# An antibody Fv against a Pantoea LprI family protein

## The starting design

The target was a lysozyme inhibitor LprI family protein from Pantoea, or possibly one domain of it.

Target sequence: MYGSQKKLGEQYAGIVVDTQRNWLKFRDGQCHLEAFAAKEGSNPYDFTTNLCIYRMDTERTAVLKLLPY

Starting antibody Fv: VH: QVQLQQPGAELVKPGASVKLSCKASGYIPTFYFIHWVKQRPGHGLEWIGEILTDLGLANYNEKIQKKATLTADKSSSTAFMQLSSLTSEDSAVYYCARGNVIGSLTVWGAGTTVTVSS VL: DILLTQSPAILSVSPGERVSFSCRASQSVGSDLHWYQQRTNGSPRLLIKYVSTRASGIPSRFSGSGSGTDFTLSINSVESEDIANYYCQQDYSPPITFGSGTKLEIK

The predicted pose of the binder on its target:
């Protein structure tokens, strides 16, 4: 019983890490699209990108809080 | 704009443990990985692992005997790596790094030089 | 693990010459290949991300090319400040791995 719970916990954590890695790729792509009209590396680009990241991270936090454990 | 601050040096005895810190400053997204990289004198770069700081979940290089335990303190924006059962082979510079985009490491700390000697 | 083999181990060139660094992956890494510069006593510095995109602040003399398993970093006119070790890195598949490095020397 204890060993099977530990194995399931490790498998679950691995899935969370993999899922979050893929979500970060999506977030970064989305924020690139939202900032596309500005020159990469410029202040308007950075400003738009940071606002986009903040919005998406806030939304993602709410979703992750629904996960078990 | 993001900076990673690491202590410069740690001198430790064989068999001991050390806990290395990596403090992030500047704008920090909620979700990001902090990576840890080892470099022995005269050697290249070796990835130790990564930690997803908001959730405290770590992933390690499975090819390396487990020496490291990665943790994070979200309230202080600090990631930690504890190295245990130190030997002379653990003497190295240990870098922390992160990127604005997953997979590339755009920000590096200055590194902590760990010296293990009797 | 994906092995990144860099060749040669040492490149010796004169100032102003073009130099190319080779990185070969043991399997395809798509475009998830990045290049770093590390000067003596310095931290690694990102030069090129995703094969060919220069990182912010990197001079235009640096460029990258390649695909799949064979990648090249080039400096079209070497300057004395370019003396350093150069590493490739993949993040296509865990674990993240770095190449063995190529040291650039000026004759």
């Amino acid at each position: 019983m204890y060993g099977s719970q530990k194995k399931l916990g490790e498998q679950y954590a691995g899935i969370v890490v993999d899922t979050q890695r893929n979500w970060l790729k999506f977030r970064d792509g989305q924020c690139h699209l939202e900032a596309f009209a500005a020159k990469e590396g410029s202040n308007p680009y950075d400003f738009t990108t940071n606002l986009c990241i903040y919005r998406m991270d806030t939304e993602r936090t709410a979703v992750l809080k629904l996960l078990p454990y | 704009q993001v900076q990673l601050q690491q202590p410069g040096a740690e001198l430790v005895k064989p068999g001991a443990s050390v806990k290395l810190s990596c403090k992030a400053s500047g704008y920090i997204p909620t979700f990001y990985f902090i990576h840890w990289v080892k470099q022995r004198p005269g050697h290249g770069l070796e990835w130790i692992g990564e930690i997803l700081t908001d959730l405290g979940l770590a992933n390690y290089n499975e090819k390396i005997q487990k020496k490291a335990t990665l943790t994070a303190d979200k309230s202080s924006s600090t990631a930690f790596m504890q190295l245990s059962s130190l030997t002379s082979e653990d003497s190295a510079v240990y870098y922390c790094a992160r990127g604005n985009v997953i997979g590339s490491l755009t920000v590096w700390g200055a590194g902590t030089t760990v010296t293990v000697s009797s | 693990d994906i092995l990144l083999t860099q060749s040669p181990a040492i490149l010796s060139v004169s100032p102003g010459e073009r130099v190319s660094f080779s990185c070969r992956a043991s399997q395809s890494v798509g475009s998830d290949l990045h290049w770093y510069q590390q000067r003596t006593n310095g931290s690694p510095r990102l030069l090129i991300k995703y094969v060919s995109t220069r990182a912010s602040g990197i001079p235009s003399r640096f460029s990258g090319s390649g695909s799949g398993t064979d990648f090249t970093l080039s400096i079209n006119s070497v300057e004395s400040e370019d003396i350093a070790n150069y590493y490739c890195q993949q993040d296509y598949s865990p674990p993240i791995t770095f190449g063995s490095g190529t040291k650039l020397e000026i004759k």

The starting design did not settle into any reliable position on the target. All structures and binding effects here came from computation, and none was measured.

A script chose the mutations, and each design was built from the running best and compared with it. Antibody residues are marked VH or VL and numbered sequentially along each chain. Residues without a chain label belong to the target.

## The heavy-chain loops

VH Leu55→Ile + VH Leu57→Ile was predicted to bind worse than the start. Both mutations kept CDR-H2 hydrophobic while moving a side-chain branch closer to the backbone. Neither design could be placed with confidence, so contacts offered no explanation, and the start remained the running best.

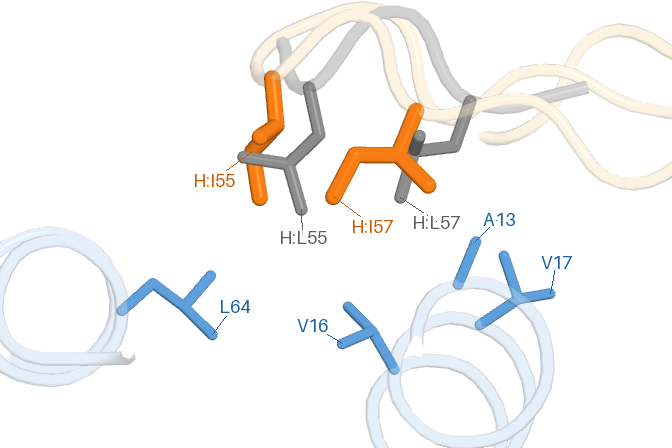
VH Leu55→Ile + VH Leu57→Ile near target Ala13, Val16, Val17 and Leu64, with old side chains in gray, new ones in orange and target residues in blue. Throughout, dashed lines are the polar contacts of just the one model drawn; a bond that most other predictions lack is treated as absent in the text.

With VH Leu52→Glu + VH Val101→Asn, the modelled interface improved, and this design became the running best. The Fv now had a defined position. VH Glu52 in CDR-H2 lay against target Gln20, while VH Asn101 in CDR-H3 rested on Asp28 and hydrogen-bonded to it through the backbone. Replacing greasy side chains with polar ones may have suited these polar neighbours, though neither mutation could be credited alone.

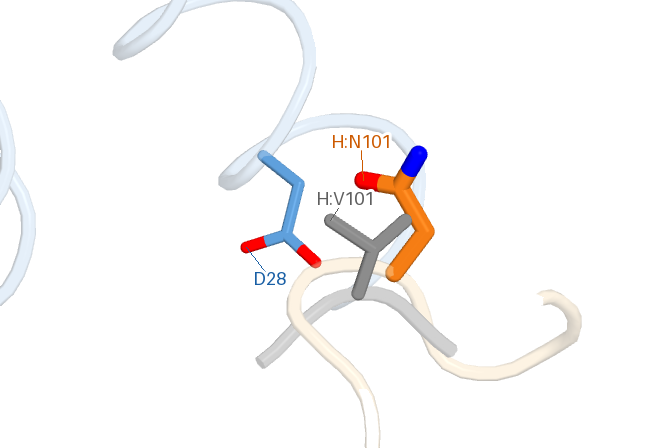
VH Val101→Asn beside target Asp28.

VH Tyr27→Asn + VH Asn59→Tyr + VL Asp91→Tyr was predicted to be strongly deleterious and was discarded. In the running best, VH Tyr27 lay against target Asn50 and hydrogen-bonded to its backbone, VH Asn59 rested on Val17, and VL Asp91 grazed Lys25. After the mutations, the Fv had no dependable placement. The shorter asparagine may have fallen short of Asn50, or either new tyrosine may have crowded the interface.

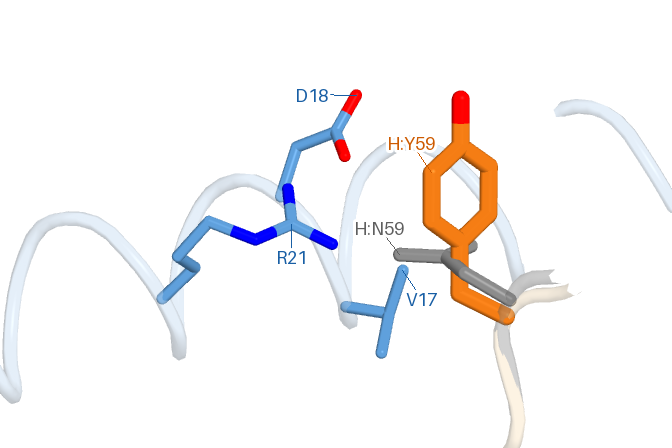
VH Asn59→Tyr, with the variant overlaid on the earlier design's pose, near target Val17, Asp18 and Arg21.

VH Ile102→Gly left predicted binding essentially unchanged and was not adopted. The isoleucine in CDR-H3 had leaned on target Arg21 and Leu24, whereas glycine only brushed Lys25. Either that packing contributed little, or the extra backbone freedom of glycine made up for its loss.

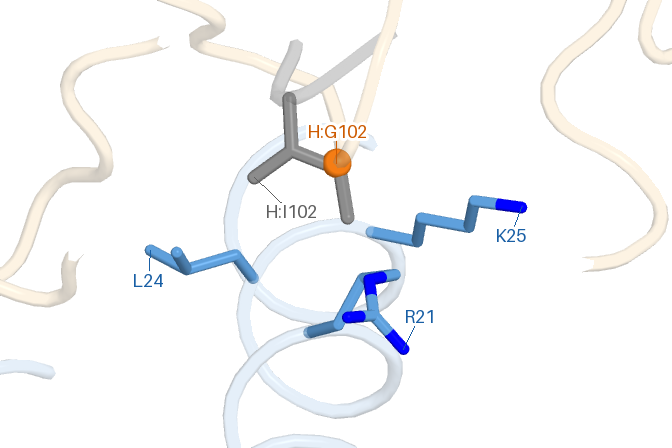
VH Ile102→Gly with target Arg21, Leu24 and Lys25.

VH Thr30→Lys + VH Gly103→Phe was predicted to strengthen binding, and both mutations were carried forward. In CDR-H1, VH Lys30 kept the threonine's packing and backbone hydrogen bond with target Asp57 and also reached Thr61. In CDR-H3, VH Gly103 had made no lasting contact, but phenylalanine covered Arg21, Leu24 and Lys25. Arginine and lysine have long hydrocarbon stems that, together with a leucine, can form a good bed for an aromatic ring.

Nearby, VH Ile102 came off Arg21 and VH Asn101 lost its backbone hydrogen bond to Asp28, which now bonded to the backbone of VH Ile102. The added contacts at either mutated site could have produced the gain.

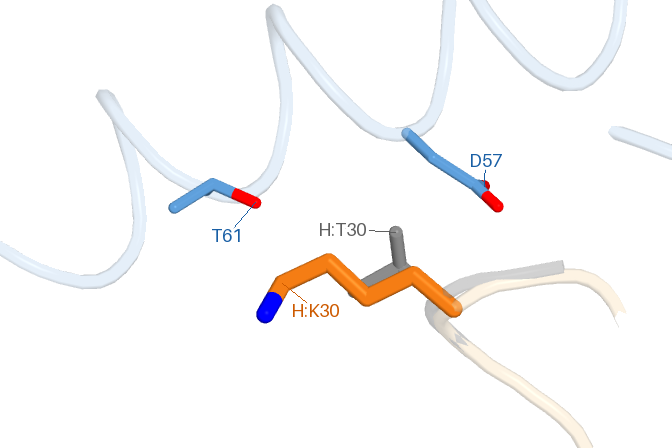
VH Thr30→Lys beside target Asp57 and Thr61.

## The patches around target Lys25 and Asp57

Predicted binding was reduced by VH Phe103→Trp + VL Asp91→Gly, so the running best stood. Tryptophan kept the contact with target Lys25 but not those with Arg21 and Leu24. In CDR-L3, VL Asp91 had by then formed a salt bridge with Lys25 and backbone hydrogen bonds to Arg21 and Lys25, and glycine retained only a faint touch on Lys25. VH Asn59 also left Val17. A poorly fitting larger ring and a lost charge pair were both plausible causes.

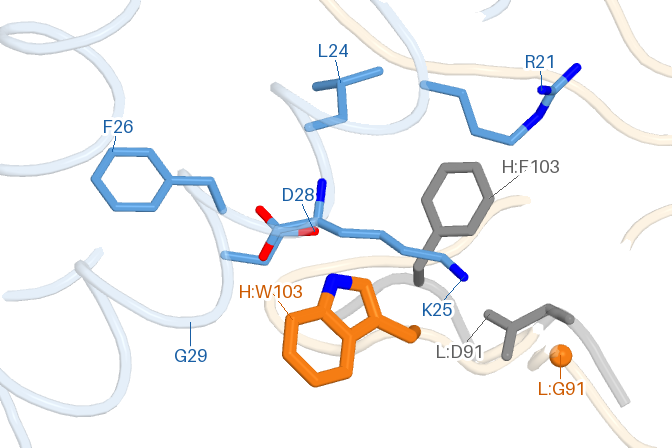
VH Phe103→Trp + VL Asp91→Gly with target Arg21, Leu24, Lys25, Phe26, Asp28 and Gly29.

The modelled interface deteriorated sharply with VH Phe31→Gly, which was rejected. This CDR-H1 phenylalanine had nestled among target Trp23, Asp57, Arg60, Thr61 and Leu64, with its backbone hydrogen-bonded to Arg27. Without the ring, the Fv could no longer be positioned reliably. Because the mutation came alone, it was good evidence that VH Phe31 was an anchor, probably by filling a partly hydrophobic site between target helices.

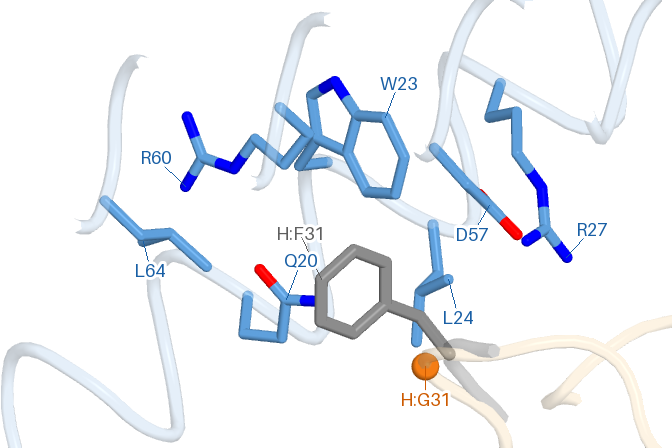
VH Phe31→Gly among target Gln20, Trp23, Leu24, Arg27, Asp57, Arg60 and Leu64.

VH Glu50→Asp + VL Lys49→Asn was predicted to weaken binding and was set aside. The shorter aspartate in CDR-H2 still formed a salt bridge with target Arg21. VL Lys49, a framework residue, had paired with Glu40 in a target loop, but the neutral asparagine made no persistent contact. That lost salt bridge was the more visible cause, although the shorter acid may also have been a poorer fit.

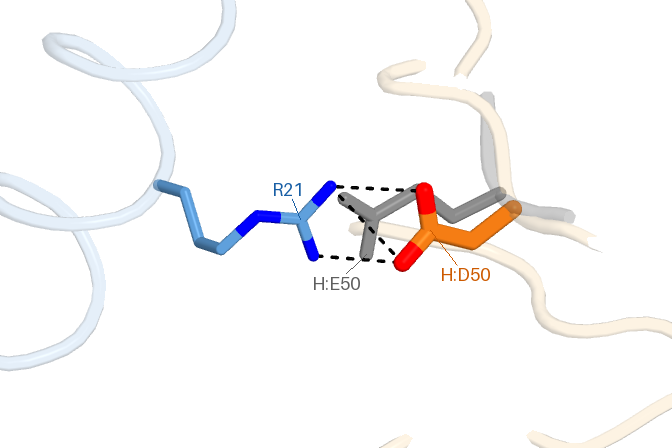
VH Glu50→Asp facing target Arg21.

VH Lys30→Thr + VH Thr53→Val + VH Phe103→Gly was predicted to bind worse and was not kept. VH Thr30 held on to target Asp57 but did not reach Thr61, and VH Gly103 left Arg21, Leu24 and Lys25 without the ring. VH Ile102 also lost its backbone hydrogen bond to Asp28. VH position 53 had no stable contact with either side chain, so the decline probably came from undoing the earlier pair of mutations.

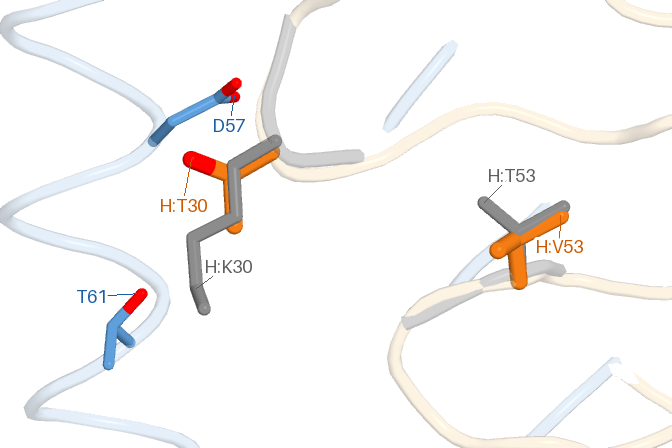
VH Lys30→Thr + VH Thr53→Val, shown with target Asp57 and Thr61.

## The helical face from target Val16 to Asp28

VH Leu57→Arg + VL Asp32→Tyr greatly reduced predicted binding, and the running best was retained. VH Leu57 had covered target Val16 and Val17, while arginine reached only Val17. In CDR-L1, VL Tyr32 lay against Lys25 but could not replace the aspartate's salt bridge. Other CDR-H2 contacts went too, as VH Glu52 and VH Leu55 left Gln20 and VH Asn59 left Val17. The design had put a charge on a hydrophobic patch and removed one opposite a lysine, and either mismatch could have been costly.

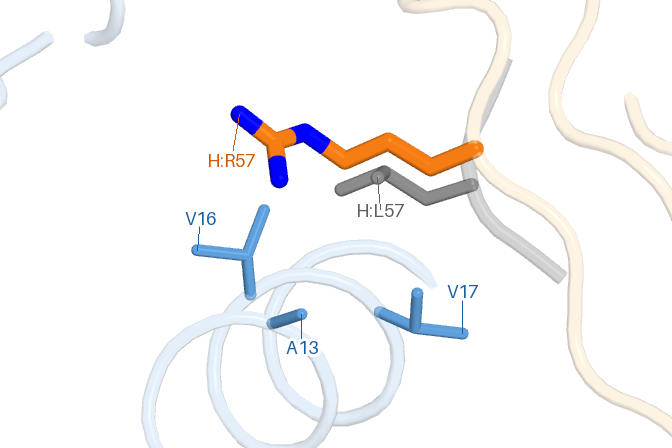
VH Leu57→Arg near target Ala13, Val16 and Val17.

VH Phe33→Ile + VH Asn101→Ser + VH Phe103→Thr was predicted to be roughly neutral and was not carried forward. VH Ile33 in CDR-H1 kept the ring's contacts with target Arg21 and Leu24 but lost Val17, which VH Glu50 now touched. VH Ser101 only skimmed Asp28, where asparagine had also brushed Thr49 and Ile53, and VH Thr103 made no sustained contact.

VH Leu55 lost Gln20, VH Leu57 lost Val17, and VH Ile102 lost its bond to Asp28. The contacts did not explain why these losses cost so little, but the phenylalanines at VH 33 and VH 103 were evidently replaceable in this combination.

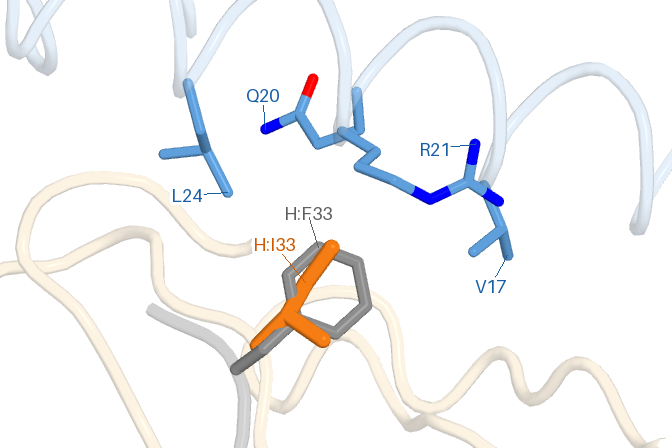
VH Phe33→Ile with target Val17, Gln20, Arg21 and Leu24.

VL Tyr92→Pro made little difference to predicted binding and was also left out. The CDR-L3 tyrosine had only grazed target Lys25, and proline just brushed Arg21. Neighbouring VL Asp91 lost its backbone hydrogen bond to Lys25 at no clear cost, suggesting a tolerant edge of the interface.

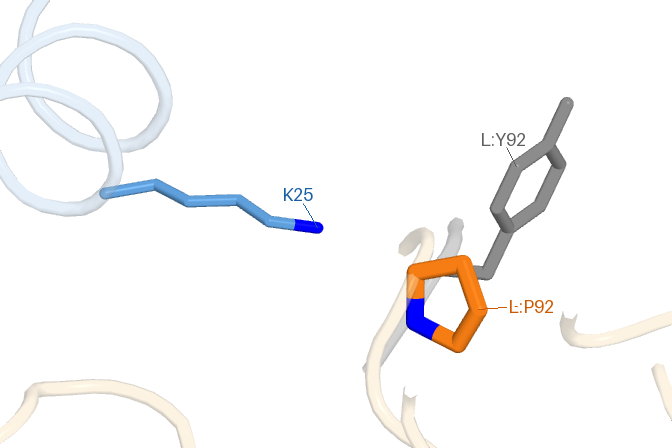
VL Tyr92→Pro near target Lys25.

VH Ile102→Gly, made again on the current background, was predicted to be beneficial and became the running best. Both residues hydrogen-bonded to target Asp28 through the backbone, so the contacts alone did not account for the gain. When this mutation had been neutral, the isoleucine was packing against Arg21 and Leu24. With VH Phe103 now covering that patch, glycine may have eased the loop's fit without giving up useful packing.

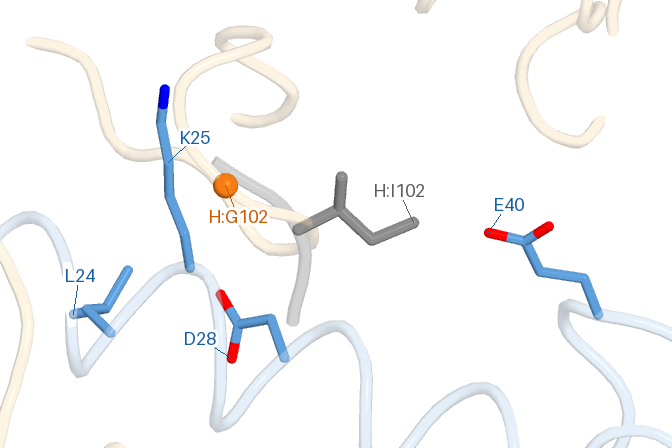
VH Ile102→Gly with target Leu24, Lys25, Asp28 and Glu40.

## Around target Gln20 and Arg21

VH Glu50→Gln + VH Asn100→Lys was predicted to bind far worse and was dropped. VH Glu50 had both lain against target Arg21 and formed a salt bridge with it, whereas the uncharged glutamine only grazed Val17 and Arg21. In CDR-H3, VH Lys100 traded a slight contact with Asp28 for a salt bridge to Asp46.

VH Tyr27 and VH Asn101 gained contact with Ile53, and VH Phe31 with Thr61, but these additions did not rescue the design. The charge pair at Arg21 probably mattered more, although the new lysine could itself have pulled the Fv out of place.

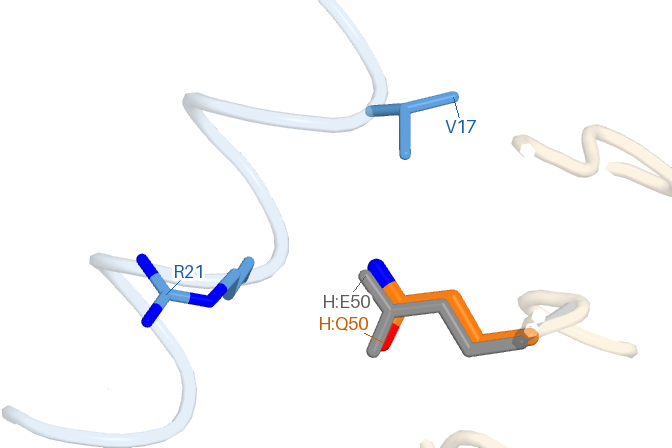
VH Glu50→Gln beside target Val17 and Arg21.

Predicted binding improved with VH Asn100→Leu + VH Ser104→Ala + VL Pro94→Val, which became the running best. The contacts hardly changed. VH Leu100 brushed target Asp28 as asparagine had, VH position 104 still had no regular partner, and VL Val94 in CDR-L3 rested on Arg21 like the proline before it. All three new side chains were nonpolar and may have helped the loops pack, but the source of the gain remained unclear.

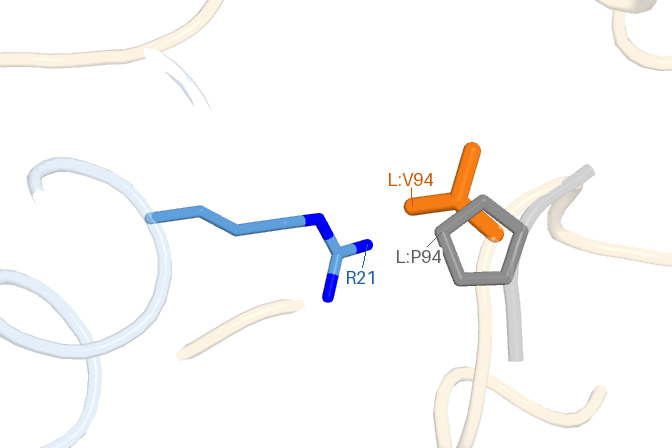
VL Pro94→Val against target Arg21.

With VH Glu52→Leu + VL Asp91→Glu, the modelled interface deteriorated greatly, and neither mutation was kept. VH Leu52 still lay against target Gln20. VL Asp91 was only lightly touching Arg21 and Lys25 on this background, and glutamate brushed just Lys25. Elsewhere, VH Phe31 lost a backbone hydrogen bond to Asp57, VH Phe33 came off Gln20, and VH Glu50 lost its packing against Arg21. This fitted the earlier hint that glutamate suited VH 52, though the longer acid at VL 91 may have shared the blame.

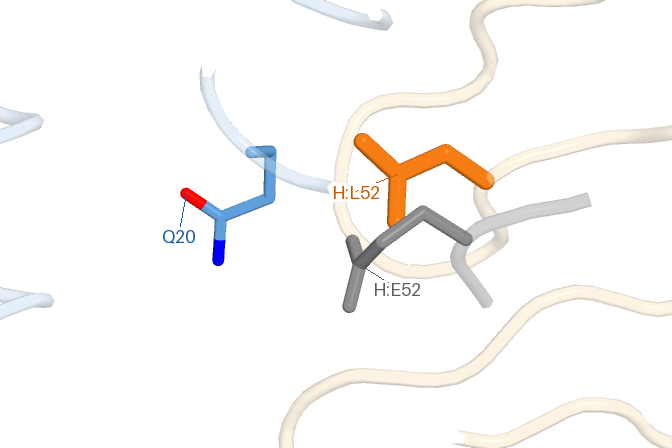
VH Glu52→Leu beside target Gln20.

## The whole complex

The best design overall carried VH Thr30→Lys + VH Leu52→Glu + VH Asn100→Leu + VH Val101→Asn + VH Ile102→Gly + VH Gly103→Phe + VH Ser104→Ala + VL Pro94→Val. It was predicted to bind far better than the start, with a confidently modelled interface on a mostly helical surface.

Final antibody Fv: VH: QVQLQQPGAELVKPGASVKLSCKASGYIPKFYFIHWVKQRPGHGLEWIGEIETDLGLANYNEKIQKKATLTADKSSSTAFMQLSSLTSEDSAVYYCARGLNGFALTVWGAGTTVTVSS VL: DILLTQSPAILSVSPGERVSFSCRASQSVGSDLHWYQQRTNGSPRLLIKYVSTRASGIPSRFSGSGSGTDFTLSINSVESEDIANYYCQQDYSVPITFGSGTKLEIK

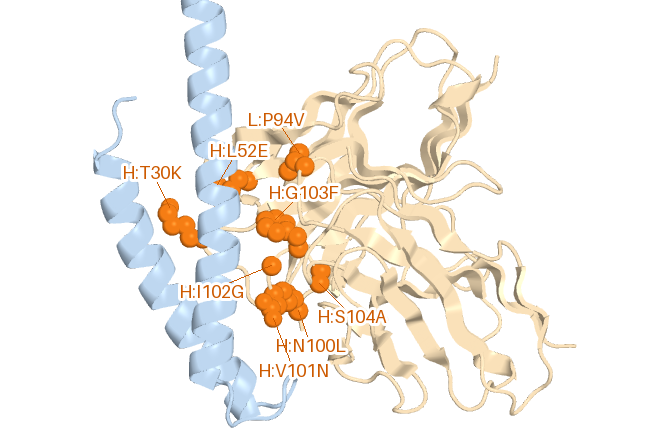
The whole final complex, with the target in pale blue, the Fv in pale orange and the side chains that differ from the start as orange spheres.

## What the target wants from a binder

The predictions most clearly favored keeping the aromatic anchor VH Phe31 against target Trp23, Asp57, Arg60 and Leu64. They also favored hydrophobic cover along the Val16 to Lys25 stretch, supplied by VH Leu57, VH Phe33 and VH Phe103, although the last two could be replaced in one combination. Next to VH Phe103, glycine was preferred over isoleucine at VH 102, where the backbone bonded to Asp28.

Evidence from combined mutations favored complementary charges: VH Glu50 opposite target Arg21, VL Asp32 opposite Lys25 and VL Lys49 opposite Glu40. It likewise supported VH Glu52 by Gln20, VH Lys30 by Asp57 and Thr61, and aspartate at VL 91.

On these predictions, the changes to avoid were removing the anchor ring, neutralizing those charge partners, placing arginine over Val16 and Val17, and enlarging VH Phe103 to tryptophan. Only the first was tested alone.